The target is a bacterial 4Fe-4S ferredoxin-type domain-containing protein: MAGHVTFLEERCKGCELCLSVCPRHIIVMRAETNAKGYHPATVERMDECTGCASCARMCPDSVITVERG

The starting binder is a nanobody: QVQLVESGGGVVQPGRSLRLSCAASGSLSNLVLQGWYRQAPGKQRELVASIHVKYGHPNYADSVKGRFTISRDNSKNTMYLQMNSLKPEDTAVYYCYALFRDYYYDGYYYYTIYWGQGTQVTVSS

Backbone model:
Amino acid sequence: MAGHVTFLEERCKGCELCLSVCPRHIIVMRAETNAKGYHPATVERMDECTGCASCARMCPDSVITVERG
Amino acid sequence: QVQLVESGGGVVQPGRSLRLSCAASGSLSNLVLQGWYRQAPGKQRELVASIHVKYGHPNYADSVKGRFTISRDNSKNTMYLQMNSLKPEDTAVYYCYALFRDYYYDGYYYYTIYWGQGTQVTVSS
Repeated sequence: MAGHVTFLEERCKGCELCLSVCPRHIIVMRAETNAKGYHPATVERMDECTGCASCARMCPDSVITVERG
Repeated sequence: QVQLVESGGGVVQPGRSLRLSCAASGSLSNLVLQGWYRQAPGKQRELVASIHVKYGHPNYADSVKGRFTISRDNSKNTMYLQMNSLKPEDTAVYYCYALFRDYYYDGYYYYTIYWGQGTQVTVSS
């Protein structure tokens, strides 16, 4: 089942917690900072996303939305 | 090379406590996060708790909030999980893990996860 994730990058505080729960290890951090000075999370290999939503449940700032299908 | 060694598992009665330890060794300069996953028989591996090395912010699964506490002794590079008020549903193999920043490529930071061997926790009357 294919998934898709969306990050509200300008709200991300760069905590890196979502990286620990992604079963496919597709989450990376941008080297450039957002407007608040943080390195936001994003996904590089979206086609490997399973839609499990573990990242969204982990995120303390609620910046991640996960869809299936 | 990074090595993670768990200890502290065992068999206890409901309502009792255990303390798990995870000692990290090797090249630790790029260590970002440490934490615990658990896997019960027939279930998928699930996150229990994590702690960011730099910021010290802990995170917990809802099922363990208020009962489990994650901490880190920086002088020993050792992470602990204090498990209070244990329930039969906490029975699982507990794996420590460590997340490392590995390299830059094309504008991104990439990460690698190392896993420990696992330690059994059994909560039964």

The target site includes a loop at Gly14 to Glu16, a helix bearing Leu17, Leu19, Ser20 and Val21, and a strand from Ile27 to Arg30, flanked by His25 and Ala31. The binder's CDR1 and CDR2 loops meet the loop and helix, while CDR3 also runs along the strand. Numbering is sequential along each chain and follows no antibody scheme.

All structures and binding effects are computed, not measured, and may be mistaken. Each variant is made from the best design so far, called the reference, and compared with it. Residues belong to the binder unless marked as the target's.

Are H57Y and L99I predicted to damage binding to the target? They aren't; predicted binding improves, and both are kept. In CDR2, His57 had no steady contact, whereas Tyr57 grazes target Leu17. In CDR3, Ile99 retains leucine's packing on target Leu19 and adds target Ser20, while Leu33 also reaches target Leu19. A closer fit against the helix may explain the gain, though this pair alone cannot assign credit.

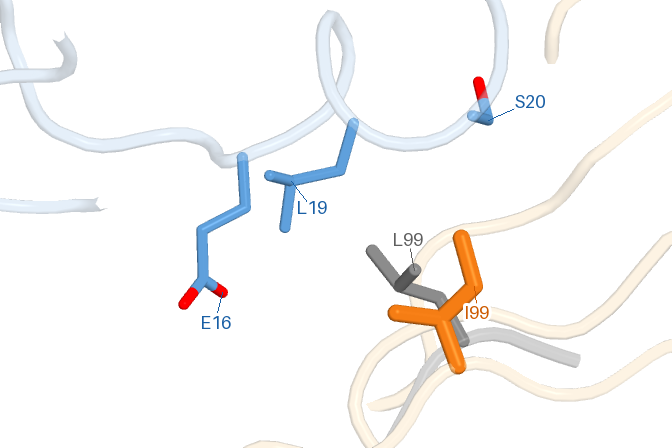
L99I beside target Glu16, Leu19 and Ser20, with the old side chain gray, the new one orange and target residues blue. The close-ups each come from a single predicted structure, whose polar contacts are dashed; only those that persist from model to model count as bonds in the text.

Do Y55S and Y103D leave predicted binding intact? No, they impair it, and the reference stands. Neither position 55 in CDR2 nor 103 in CDR3 steadily touches the target, before or after. Tyr108 loses a hydrogen bond to target Arg30, so the cost may be indirect.

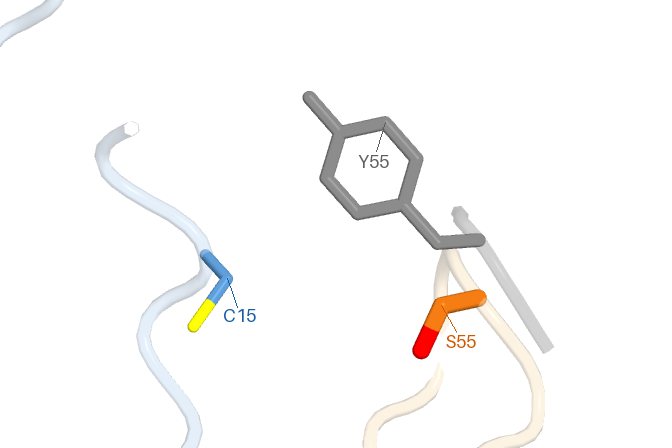
Y55S with target Cys15.

Is the Y104K variant expected to bind less well than the reference? Yes, less well, and it is set aside. Tyr104 in CDR3 rests against target Ala31, but the lysine variant cannot be placed reliably, leaving the cause uncertain.

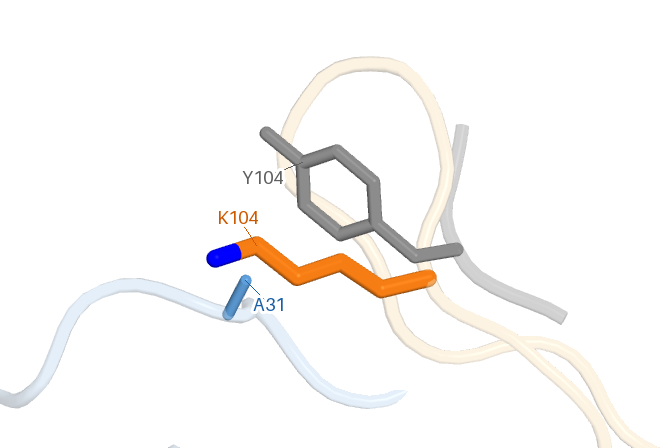
Y104K with target Ala31.

Do P58L and N59T damage modelled binding? They don't; it improves, and both CDR2 substitutions carry forward. Position 58 makes no steady contact either way, and Thr59 lies against target Met58 as asparagine did. Packing is lost between Leu47 and target Val21 and between Tyr110 and target Glu44, so the contacts do not explain the gain.

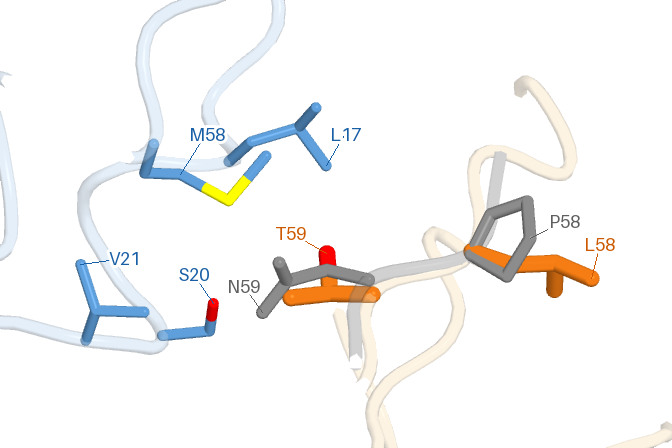
P58L and N59T with target Leu17, Ser20, Val21 and Met58.

Are S50T, Y108Q and Y109F expected to leave binding intact? No, predicted binding is severely impaired, and none is kept. Ser50 in CDR2 only brushed target Ser20. In CDR3, Tyr108 covered target Val28, Arg30, Thr42 and Glu44 and hydrogen-bonded to that arginine, while Tyr109 paired backbones with target Met29 and touched target Ala31. The variant has no dependable pose. Losing the broad ring at 108 is a plausible cause, but is not isolated.

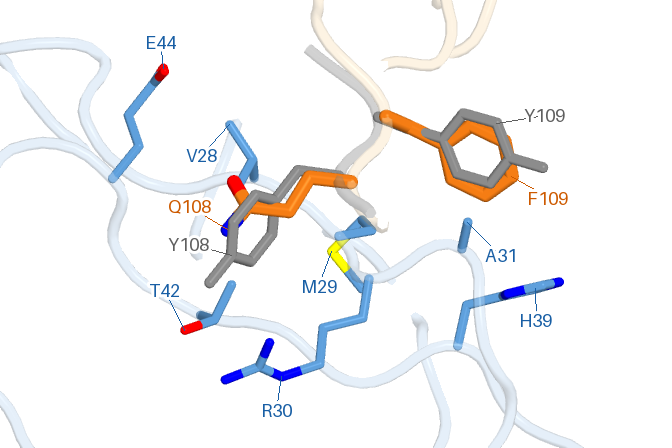
Y108Q and Y109F with target Val28 to Ala31, His39, Thr42 and Glu44.

Is the variant with G56D and D106G predicted to bind less well than the reference? No, about as well, and the reference is unchanged. Neither position 56 in CDR2 nor 106 in CDR3 holds a target contact in either form, which may be why the swaps are tolerated.

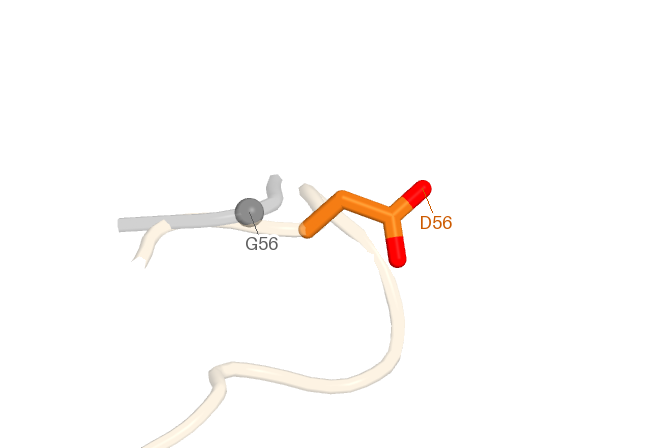
G56D, with no target residue near enough to draw.

Does Y104K damage predicted binding now that the reference carries Leu58 and Thr59? It doesn't; predicted binding is stable, though Tyr104 stays. Lysine packs against target Ala31 as tyrosine did, perhaps through its hydrocarbon stem, and Tyr109 gains contact with target His39. Given its earlier result, lysine seems tolerable at best.

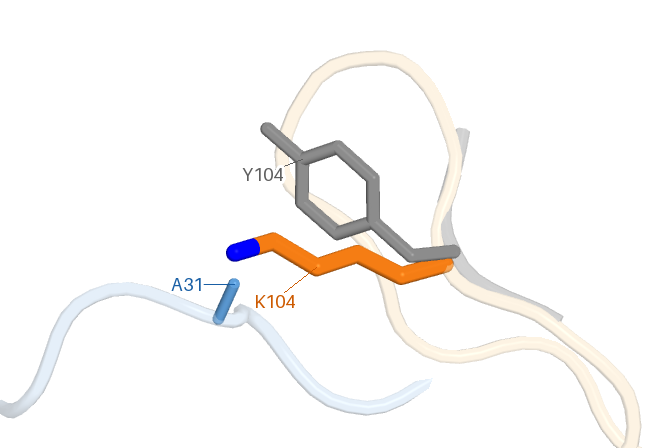
Y104K beside target Ala31.

Does Q34E leave modelled binding intact? Yes, essentially untouched, and the reference stands. Neither glutamine nor glutamate at this CDR1 position engages the target steadily. Leu47 regains its packing against target Val21 without evident benefit.

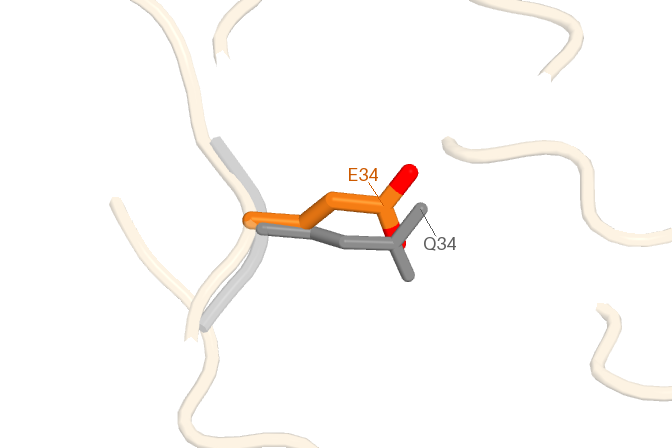
Q34E, with no target residue close enough to show.

Is the variant with Y97L and G107L expected to bind less well than the reference? Yes, far less well, and both CDR3 substitutions are dropped. Position 97 still grazes target Ser20, and 107 keeps its backbone hydrogen bond with target Ala31. Elsewhere, Leu33 leaves target Leu19, Leu47 replaces Thr59 against target Met58, Tyr37 trades its bond to the backbone of target Ser20 for another to that residue, and His52 gains one to the backbone of target Gly14. Replacing a flexible glycine may strain the loop and shift the binder, but Y97L could also contribute.

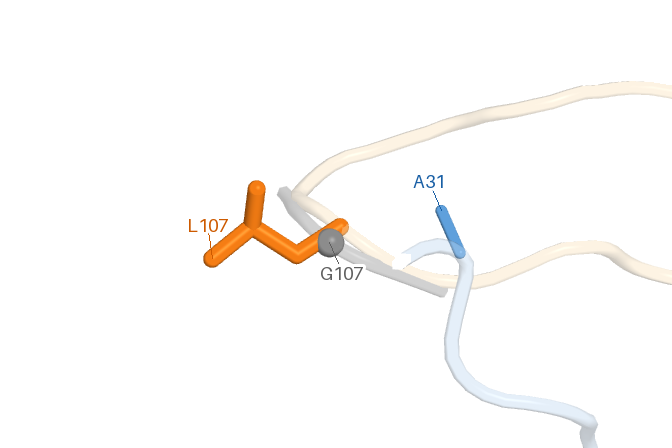
G107L with target Ala31.

Are I99T and Y108R predicted to damage binding? They are; it suffers greatly, and neither is kept. Ile99 packed against target Leu19, and Tyr108 lay across the target strand at Val28 and Arg30. No reliable pose emerges for the variant. Threonine offers less nonpolar surface, and arginine could be repelled by target Arg30, so either might be responsible.

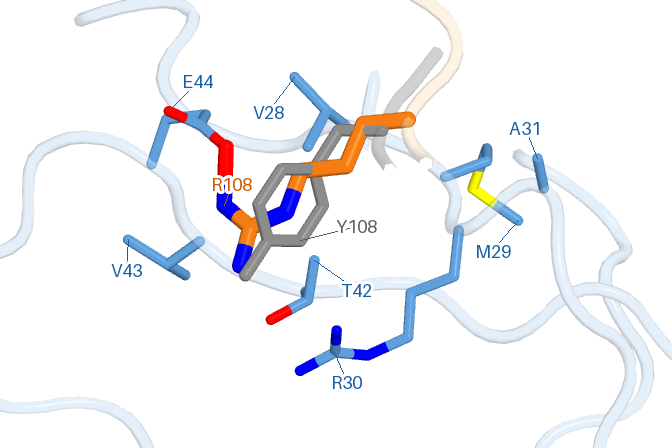
Y108R with target Val28 to Ala31 and Thr42 to Glu44.

Do T59N, I99L and F100K leave computed binding intact? No, they impair it severely, and the reference stands. Thr59 touched target Met58 and Ile99 target Leu19, while Phe100 in CDR3 had no steady partner. The new contacts cannot be modelled with confidence. Two substitutions restore starting residues and the third puts a charge in place of a ring, but their effects cannot be separated.

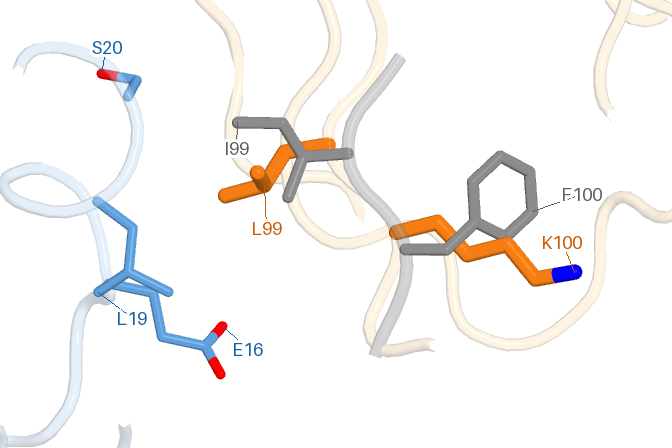
I99L and F100K with target Glu16, Leu19 and Ser20.

Is the Y111E variant predicted to bind less well than the reference? Yes, much less well, and it is discarded. Tyr111 in CDR3 hydrogen-bonds to target Glu16 and packs against it and target Leu19 and Met29. The variant's placement is uncertain, but glutamate probably suits neither the neighboring negative charge nor the nonpolar patch.

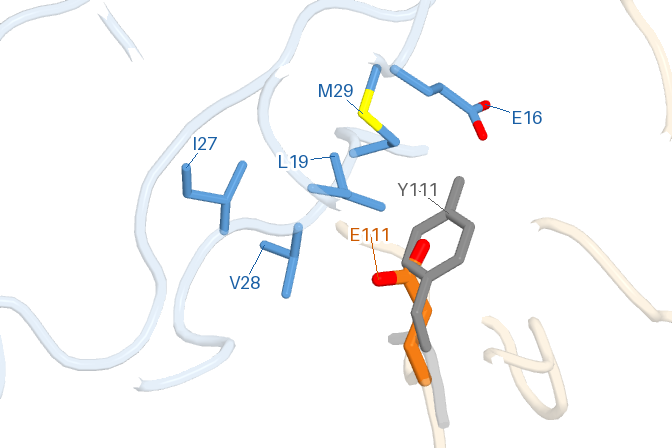
Y111E with target Glu16, Leu19 and Ile27 to Met29.

Do Y97M, D106G and I113P damage modelled binding? They don't; it improves, and all three CDR3 substitutions join the reference. Met97 gives up tyrosine's faint contact with target Ser20, position 106 still has no steady partner, and Pro113 meets target His25 as isoleucine did. Leu33 gains packing on target Ser20, while Tyr111 loses packing on target Glu16 but keeps its hydrogen bond. Proline may steady the end of the loop, although this variant does not single it out.

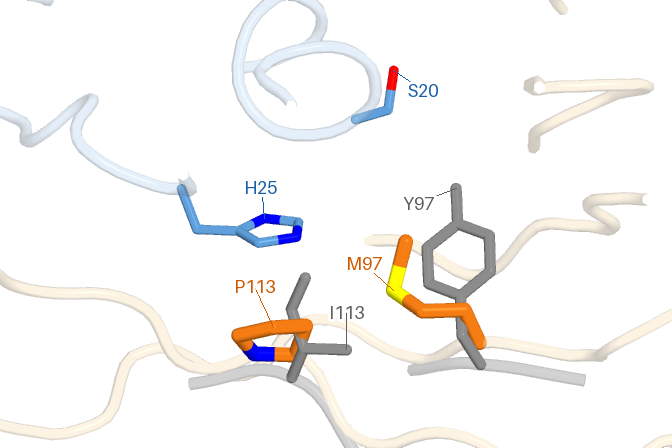
I113P and Y97M with target Ser20 and His25.

Is Y111R expected to leave binding intact? No, predicted binding falls sharply, and Tyr111 stays. Arginine retains packing on target Leu19 and Met29 and forms a salt bridge with target Glu16. However, His52 loses its hydrogen bond to the backbone of target Cys15, Leu33 and Tyr37 rearrange on the helix, and Gln44 bonds to target Arg57. The flat tyrosine ring may seat the binder in a way that a flexible, charged chain cannot, even when the charge is complementary.

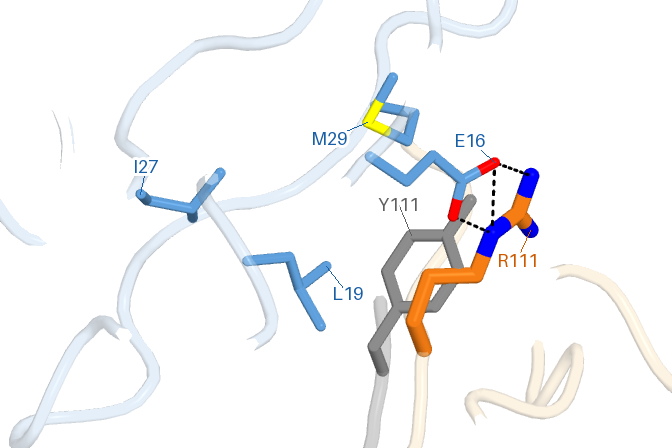
Y111R with target Glu16, Leu19, Ile27 and Met29.

Is the Y57H variant predicted to bind less well than the reference? No, about as well, and Tyr57 remains. Tyrosine touches target Cys15 and Leu17, and histidine only the leucine. The extra contact seems to matter little, which suggests that L99I drove the first gain.

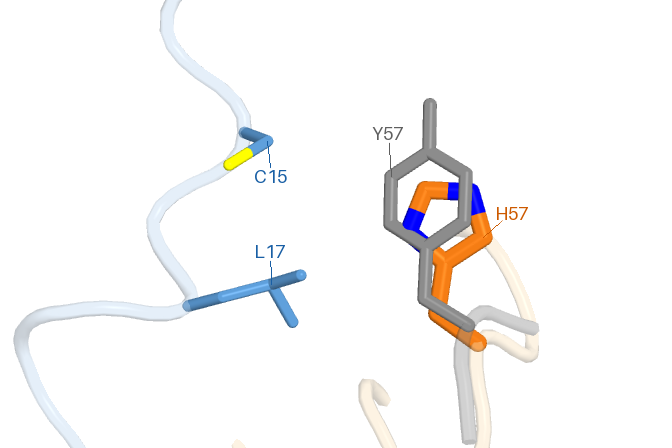
Y57H with target Cys15 and Leu17.

Do S50N and I99T damage computed binding? They do; it suffers badly, and both are dropped. Asn50 turns serine's light touch on target Ser20 into a hydrogen bond to its backbone. But Thr99 loses isoleucine's packing on target Leu19, and Arg101 loses its salt bridge with target Glu16. These losses probably outweigh the new bond, though neither substitution is tested alone.

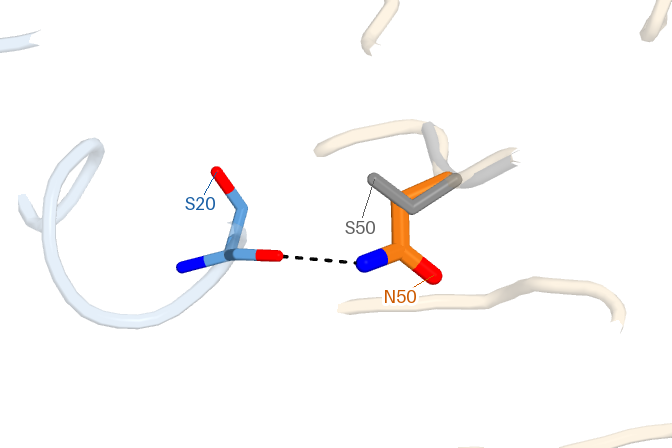
S50N with target Ser20, the old binder overlaid on the new pose.

Does Y57I leave predicted binding intact? Yes, and it improves it, so Ile57 is kept. Isoleucine drops tyrosine's contact with target Cys15 and retains target Leu17. Since histidine and tyrosine fared alike, a branched aliphatic chain may fit that leucine better than either ring.

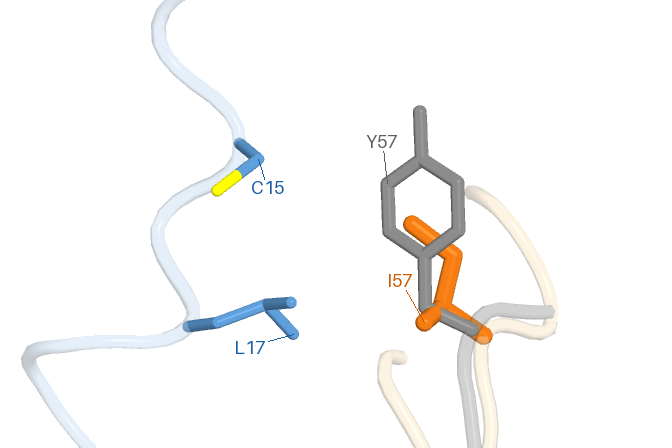
Y57I with target Cys15 and Leu17.

Is the P113I variant expected to bind less well than the reference? Yes, less well, and Pro113 stays. Both residues lie against target His25. With isoleucine, Tyr110 gains packing on target Glu44 and Tyr111 on target Glu16, while Leu33 leaves target Ser20. This lone reversal shows that proline contributes, perhaps by restricting the backbone.

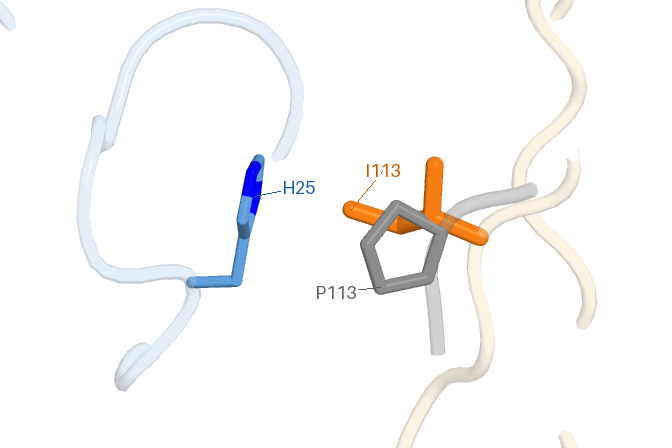
P113I with target His25.

Are I99L and P113I together predicted to damage binding? They are; it suffers greatly, and the reference stands. Leu99 still meets target Leu19 and Ile113 target His25. Tyr110 and Tyr111 make the same gains as with P113I alone, but Ile57 loses target Leu17. The larger drop suggests that isoleucine's shape at 99, branched close to the backbone, matters beyond its hydrophobicity.

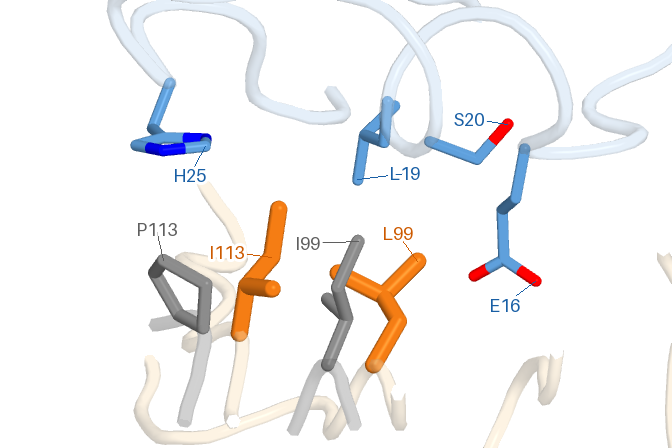
I99L and P113I with target Glu16, Leu19, Ser20 and His25.

The best design overall carries H57I, P58L, N59T, Y97M, L99I, D106G and I113P. Its interface is modelled with confidence, and it is predicted to bind far better than the starting nanobody: QVQLVESGGGVVQPGRSLRLSCAASGSLSNLVLQGWYRQAPGKQRELVASIHVKYGILTYADSVKGRFTISRDNSKNTMYLQMNSLKPEDTAVYYCMAIFRDYYYGGYYYYTPYWGQGTQVTVSS

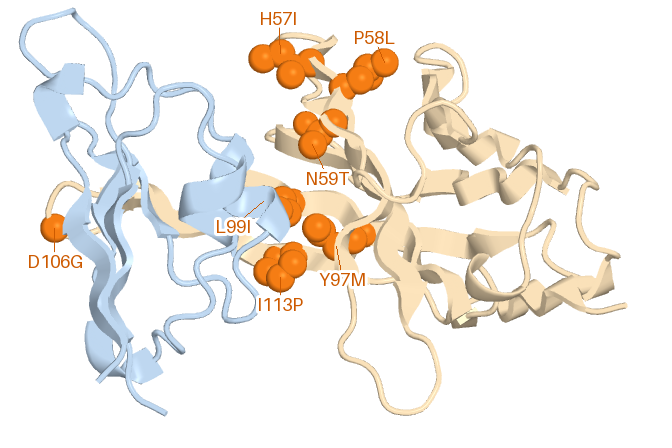
The final complex, with the target pale blue, the binder pale orange and side chains that differ from the start as orange spheres.

Against this target, the predictions favor aliphatic side chains on the helix: Ile57 on target Leu17, and Ile99 and Leu33 on target Leu19. They favor tyrosine at 111, which both hydrogen-bonds to target Glu16 and covers target Leu19 and Met29, and proline at 113 beside target His25. The best design also keeps His52 and Arg101 as polar partners for target Glu16, Thr59 on target Met58, the broad ring of Tyr108 across the strand, and backbone hydrogen bonds from Gly107 and Tyr109 to target Ala31 and Met29.

The predictions disfavor a charge of either sign at 111 and a return to Leu99 or Ile113. Threonine at 99, leucine at 107, and glutamine or arginine at 108 also look best avoided, although each appears only alongside other substitutions. A new hydrogen bond or salt bridge is no assurance of better predicted binding when existing contacts are lost with it.